The target is glucose-inhibited division protein B from Mycoplasmopsis felis, possibly a single domain of it.

Target sequence: MNKNQKVVYELCLKNNWNYEKLEKYVELIEEKNKVMNLTGFSGDKLWGDRILESLNFMKTIINDQNHIKFLDIGSGVGFPSLPYFIANPNFELDIFEPLQKRVNFLNLVKETLNLKILISIKKEWKKKKTKIFMI

Starting minibinder sequence: MIINIKGKEYDINDKEDLEKLKEIFKKQGKYNKLKVLDEDGKILGVIVFPYETFYKNPQALSLVKLKN

In silico complex, binder last:
Amino acid sequence: MNKNQKVVYELCLKNNWNYEKLEKYVELIEEKNKVMNLTGFSGDKLWGDRILESLNFMKTIINDQNHIKFLDIGSGVGFPSLPYFIANPNFELDIFEPLQKRVNFLNLVKETLNLKILISIKKEWKKKKTKIFMI
Amino acid sequence: MIINIKGKEYDINDKEDLEKLKEIFKKQGKYNKLKVLDEDGKILGVIVFPYETFYKNPQALSLVKLKN
């Protein structure tokens, strides 16, 4: 087991997160990347620079927030939101991705792992006026 | 789209503001986060996105149709 993969495994054990589904997700990325050029990362760099980094990013937001909906925009193969959702699907997640190739991959992940998420090319919010703040 | 950062408003359609946003979001890291409030201050959701997506196509955020 590579260095960053072991860190992710132990993080999953500590938090009772689904490491097995994360491992399958990484397998899908690496398998499809051979023919679709989805990402420039593979092996332990994928585990560290994408998986672990995404988990750490999402963990700080979800643990400190009221129960709210997340919208991931332009995630490509699912970063930053999907690793955390796969490991611990205790929030609502919609993914907006404008590229059909990326949507096709995300739907493969959704179906293979039986994820309850909405994936779309286009997203509309409700009619109410909104204000947007950096956290 | 108007983004509020530390009490200042930045317009993604303004070229000078866009360059400032690129620097601010770069400093936040590989991934960025925005909270979306309604006019009453209620949290509607959180937008997350890779910095690279924003840098290459800032208008990807505008495809989320938000009413002002």

All structures and binding outcomes here are predictions from modeled complexes, not measurements.

The first variant makes the replacement G45->M in the binder's fourth strand, where glycine only grazes target I68, K69 and W125. It outperforms the starting design in silico and becomes the parent. Methionine packs against target K69, L71 and W125, so its flexible, nonpolar side chain probably fills space that glycine leaves empty.

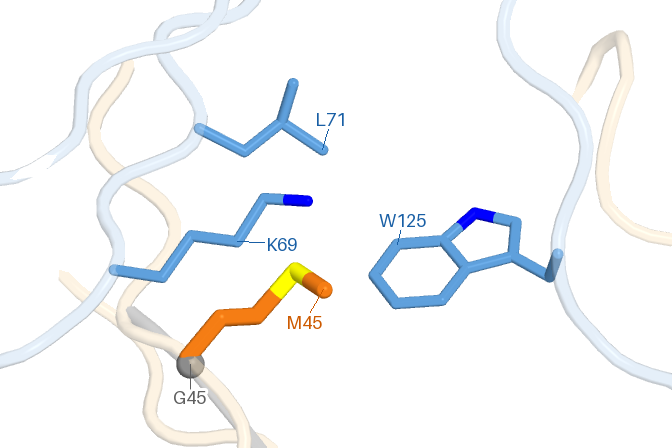
G45->M beside target K69, L71 and W125, with the old side chain in gray, the new one in orange and target residues in blue. The close-ups each come from a single predicted structure, whose polar contacts are dashed; the discussion ignores those that don't recur across predictions.

Binder V64, a loop residue lightly touching target K123, E124 and W125, is changed next, V64->L. The variant is level with the parent in silico, and valine stays. Leucine rests on target L71, I73 and W125, but closer contact brings no evident gain.

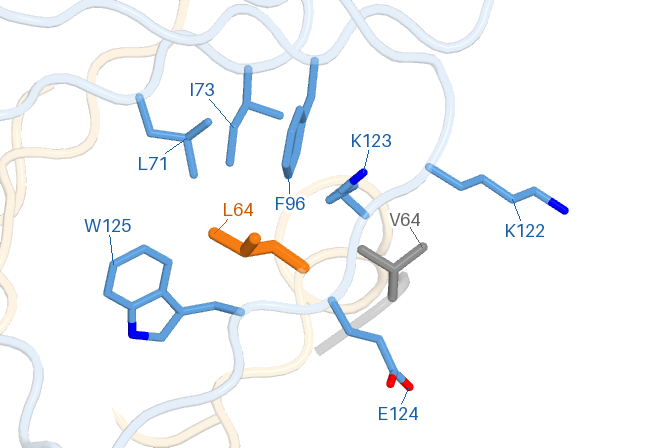
V64->L near target L71, I73 and W125.

V46->T alters a fourth-strand binder residue that packs on target I61, F70 and I135 and forms backbone hydrogen bonds with target K69 and L71. This variant underperforms in silico. Threonine keeps the backbone pairing and the F70 contact and hydrogen-bonds to target H67, but loses both isoleucines. Hydrogen bonds from binder N4, Q28 and K33 also disappear. The two side chains are similar in shape, so a hydroxyl in nonpolar surroundings is the likely problem.

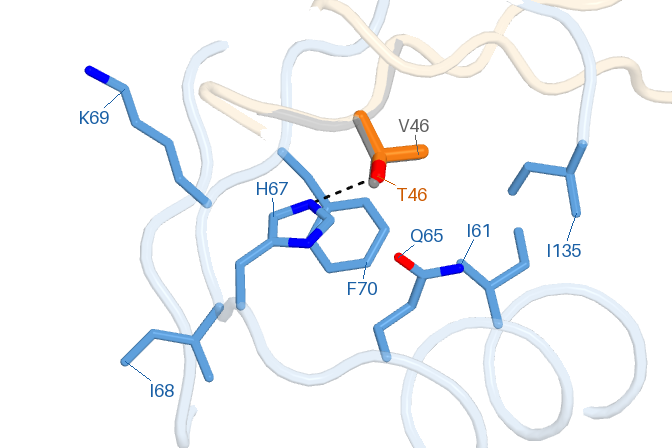
V46->T among target I61, H67, F70 and I135.

In the binder's third strand, Y31 lies against target E53, F57, F79 and P80. With Y31->G, the variant underperforms the parent by a wide margin in silico. No reliable binding arrangement emerges. Removing the ring presumably empties an important hydrophobic site, and glycine may also loosen the strand.

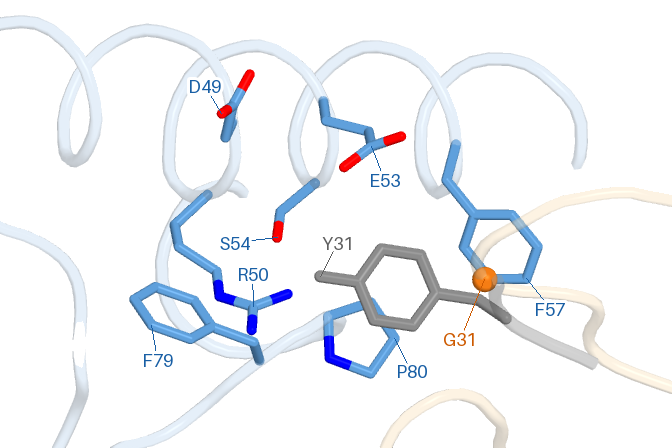
Y31->G near target E53, F57, F79 and P80, with the variant superimposed on the parent's pose.

N68->L changes the binder's last residue, which just brushes target K127. In silico the variant matches the parent, which is retained. Leucine makes only glancing contact with target K126 and K128, suggesting that this end contributes little.

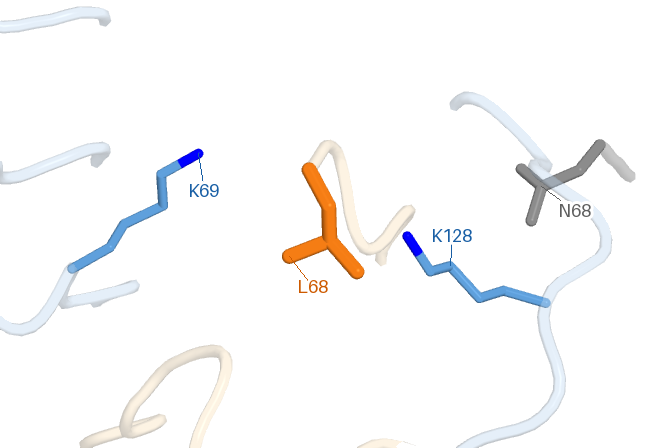
N68->L with target K69 and K128, the parent superimposed on the variant's pose.

The next variant combines K35->W, I43->V and L66->K. Binder K35, in the third strand, pairs its backbone with target F133 and packs on target F133 and I135, while loop residues I43 and L66 have no stable contact in this parent. The combination outperforms in silico, and all three replacements carry forward. Tryptophan keeps the backbone pairing and covers target I61 and I135, whereas V43 and K66 only skim target I68 and W125, respectively. Binder Q28 and K33 lose their contacts with target I135. A large ring on two isoleucines is a plausible source of the gain, but this variant cannot apportion credit.

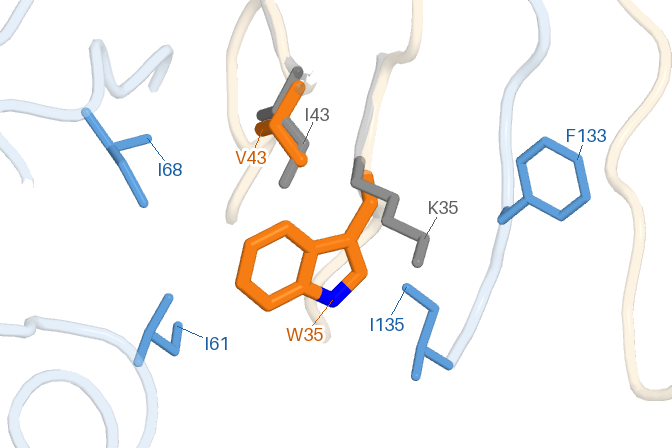
K35->W and I43->V beside target I61, I68, F133 and I135.

Y31->F removes just the hydroxyl from the binder ring that sits on target E53, F57, F79 and P80. The variant performs on a par with the parent in silico, so tyrosine remains. Phenylalanine keeps all those contacts and adds target S54, although binder K30 loses a hydrogen bond to the backbone of target D49. Set beside the glycine result, this suggests that the ring matters and the hydroxyl is dispensable.

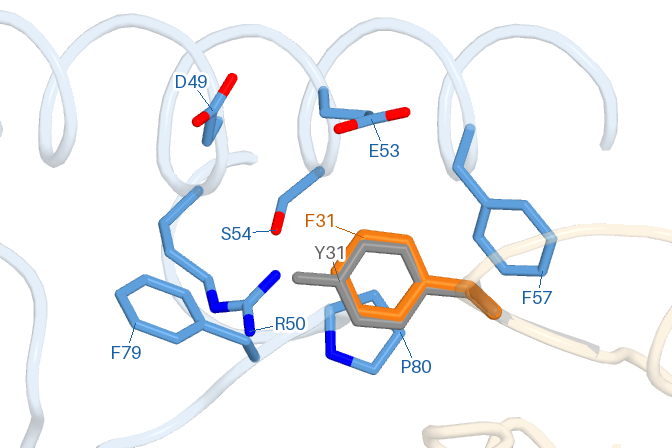
Y31->F among target E53, S54, F57, F79 and P80.

In the binder's first strand, I2->V shortens a side chain that scarcely reaches target I132. The in silico result is essentially unchanged, as is the parent. Valine's contact is equally faint, consistent with a peripheral position.

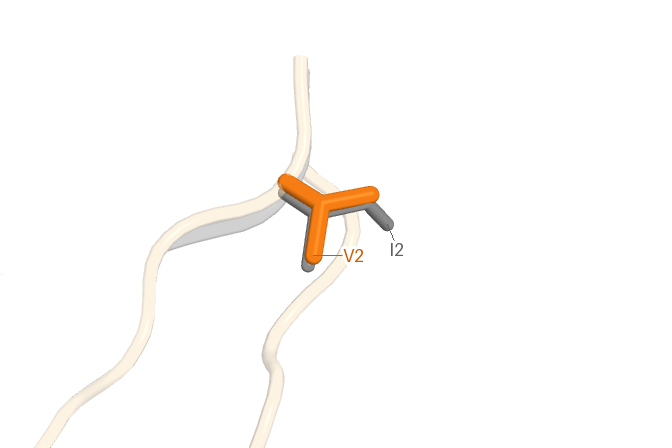
I2->V, with no target residue near enough to be drawn.

L63->I reshapes a binder loop residue with no consistent target contact. The variant ties with the parent in silico and is not kept. Isoleucine reaches target F96, apparently too small a change to matter.

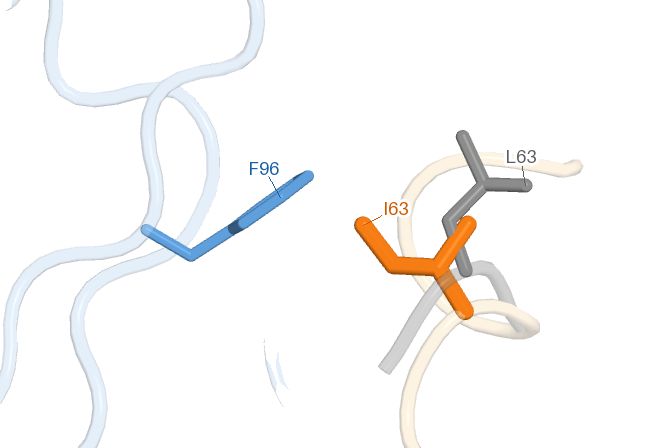
L63->I next to target F96.

L44->A, V48->Y and L63->R are then made together. In the binder's fourth strand, L44 grazes target K69 and T130, while V48 packs on target F57, F70, D72 and P80 and pairs its backbone with target L71 and I73. Binder L63 has no lasting contact. The variant severely underperforms in silico, and no dependable complex is predicted. Tyrosine may be too large for the enclosed site that valine occupies, although the other two replacements could also be responsible.

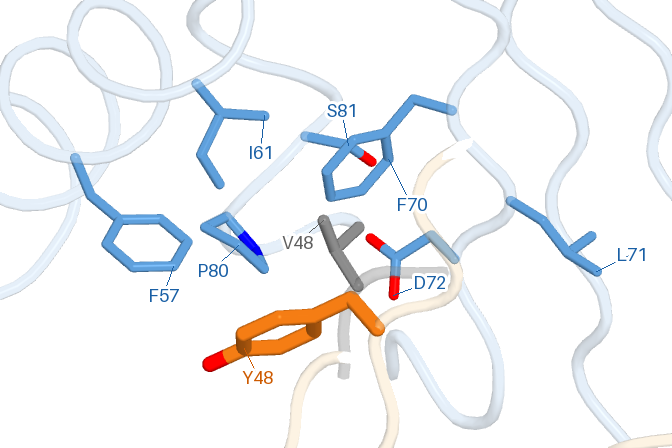
V48->Y among target F57, F70, D72 and P80.

Another variant carries I3->R, N32->F and V36->A. Binder I3, in the first strand, lightly touches target I132 and M134. In the binder's third strand, N32 brushes target F57 and V36 rests on target T130. In silico, this set underperforms heavily. Arginine packs on target I132 and M134 and forms backbone bonds with target F133 and I135, while binder N4 loses its backbone pairing with target I132. Binder F32 still only brushes target F57, and binder A36 now meets target F133. The strands appear to have slipped into a less favorable alignment, which cannot be traced to any one replacement.

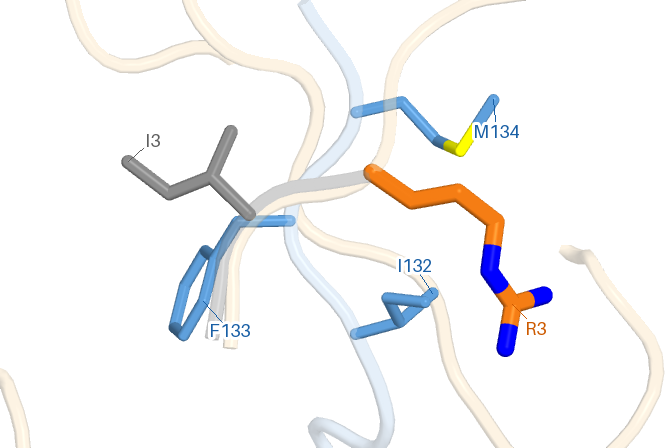
I3->R beside target I132, F133 and M134, the parent superimposed on the variant's pose.

F25, in the binder's first helix, presses on target M134. The replacement F25->L proves neutral in silico, and the parent stands. Leucine touches the same methionine, so a nonpolar side chain seems sufficient here, aromatic or not.

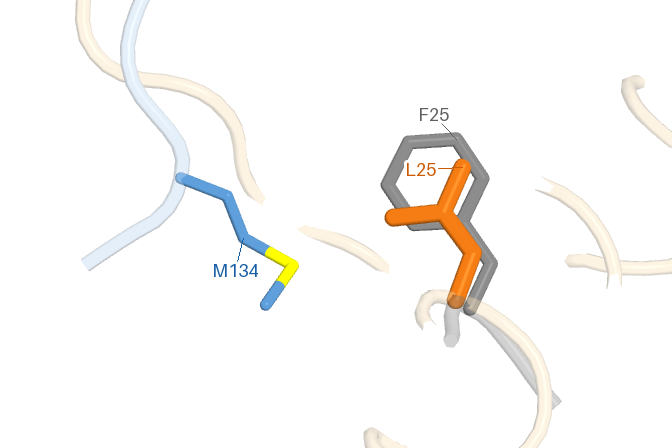
F25->L against target M134.

A60->L enlarges a residue in the binder's third helix that makes only marginal contact with target I73. The variant outperforms in silico and takes over as parent. Leucine reaches target F96 and P98. Covering this nonpolar patch probably outweighs the packing lost between binder I47 and target L71, and between binder P50 and target S75.

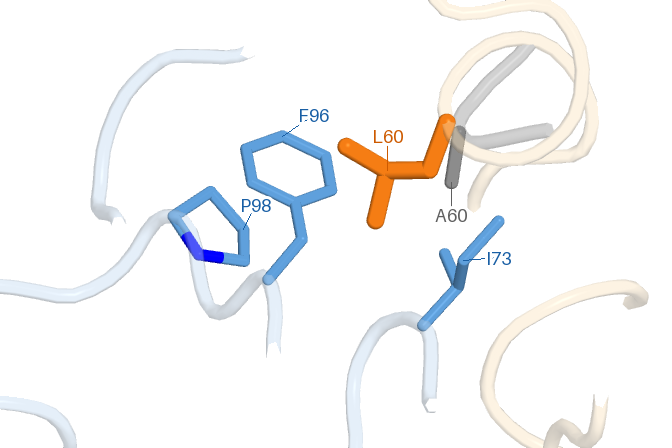
A60->L near target I73, F96 and P98.

Binder N4, in the first strand, pairs its backbone with target I132 and M134, packs on target F133 and hydrogen-bonds through its side chain to the backbone of target I132. N4->K underperforms the parent in silico. Lysine preserves the pairing and packing but not the side-chain bond, and binder M1 and L63 lose touch with target W125. Asparagine's short amide likely secures the strand edge in a way that a long, charged side chain does not.

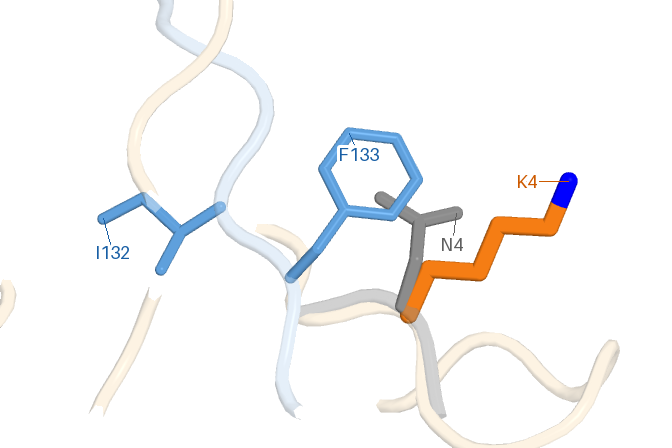
N4->K beside target I132 and F133.

W35->L puts a smaller side chain where the binder's tryptophan spans target I61 and I135 and pairs its backbone with target F133. Here the variant underperforms in silico, so tryptophan stays. Leucine keeps the pairing and the I135 contact but no longer reaches target I61, and binder M1, M45 and I47 come away from target W125. This supports the idea that the large ring helps, although the distant losses are not readily explained.

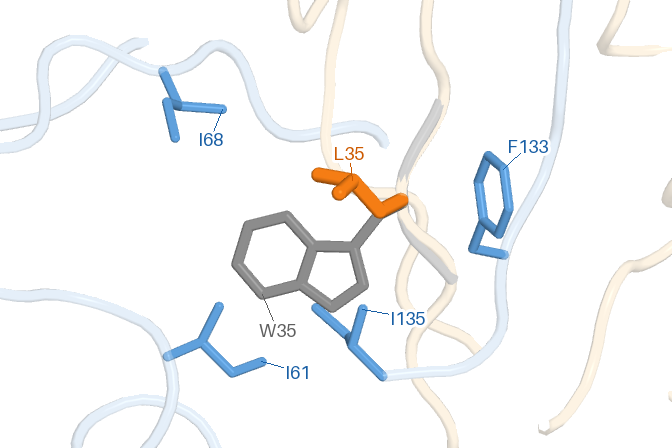
W35->L near target I61, F133 and I135.

The neighboring binder residue, L34, packs on target I132 and M134. Making L34->Y yields a variant that underperforms sharply in silico. Tyrosine touches both residues still, but binder N4 loses its side-chain bond to target I132, and binder M1 and V36 lose contact with target W125. The bulkier, hydroxyl-bearing ring may disturb the surrounding packing.

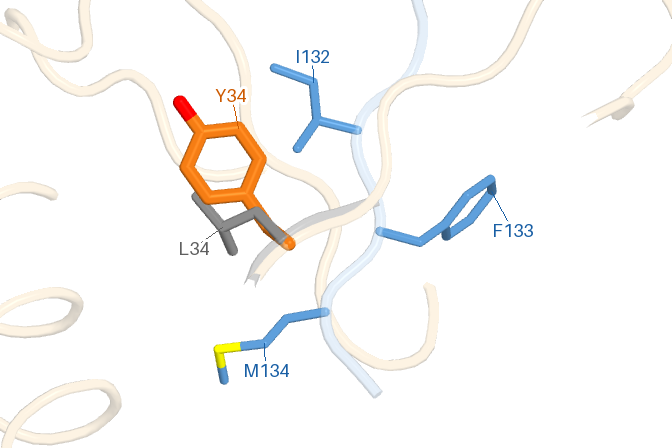
L34->Y beside target I132, F133 and M134.

L34->Q gives the same binder position, against target I132 and M134, a polar side chain closer to leucine in size. It too underperforms greatly in silico. Glutamine retains only target M134, binder I24 and F25 lose their hold on that methionine, and the side-chain bond from binder N4 is again missing. Together, the two replacements suggest that this site needs both moderate size and nonpolar character.

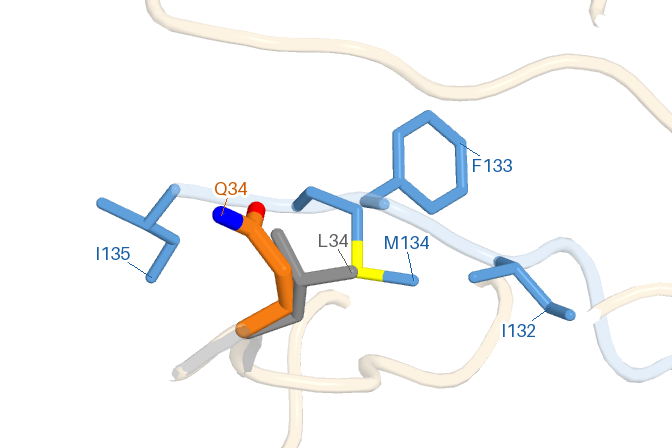
L34->Q near target I132, M134 and I135.

The best design overall carries K35->W, I43->V, G45->M, A60->L and L66->K. It far outperforms the starting design in silico, and its interface is predicted with confidence.

Final sequence: MIINIKGKEYDINDKEDLEKLKEIFKKQGKYNKLWVLDEDGKVLMVIVFPYETFYKNPQLLSLVKKKN

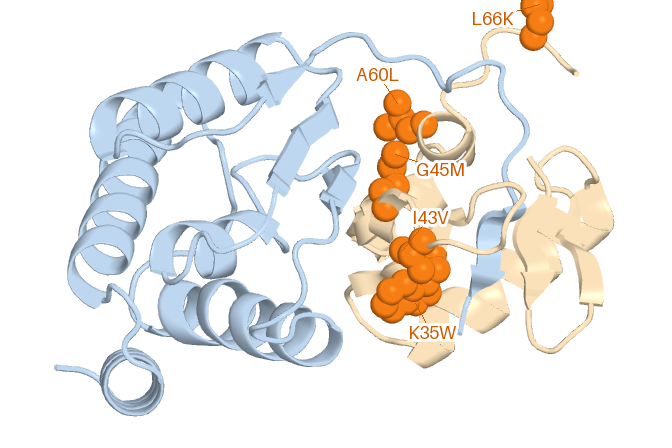
The final complex, with the target in pale blue, the binder in pale orange and side chains that differ from the start as orange spheres.

For this target, the predictions favor backbone pairing along two exposed strands, supported by well-fitted nonpolar side chains. Binder V46 and V48 pair with target K69, L71 and I73, while binder N4, W35 and L37 pair with target K131 through M134. Around this framework, the binder does best with an aromatic ring at 31 against target F57, F79 and P80, leucine at 34 against target I132 and M134, and tryptophan at 35 across target I61 and I135. Methionine at binder position 45 and leucine at 60 extend the covered surface to target L71 and W125, and to target F96 and P98, respectively. Asparagine at binder position 4 adds a useful hydrogen bond.

The predictions disfavor removing the binder's ring at 31, shrinking it at 35, placing a polar group at 46, using a bulky or polar residue at 34, or putting lysine at 4. Enlarging binder V48 is suspect, though it was tested only in combination. Conservative replacements at binder positions 2, 25, 63 and 64, and leucine at 68, leave predicted binding much as it was.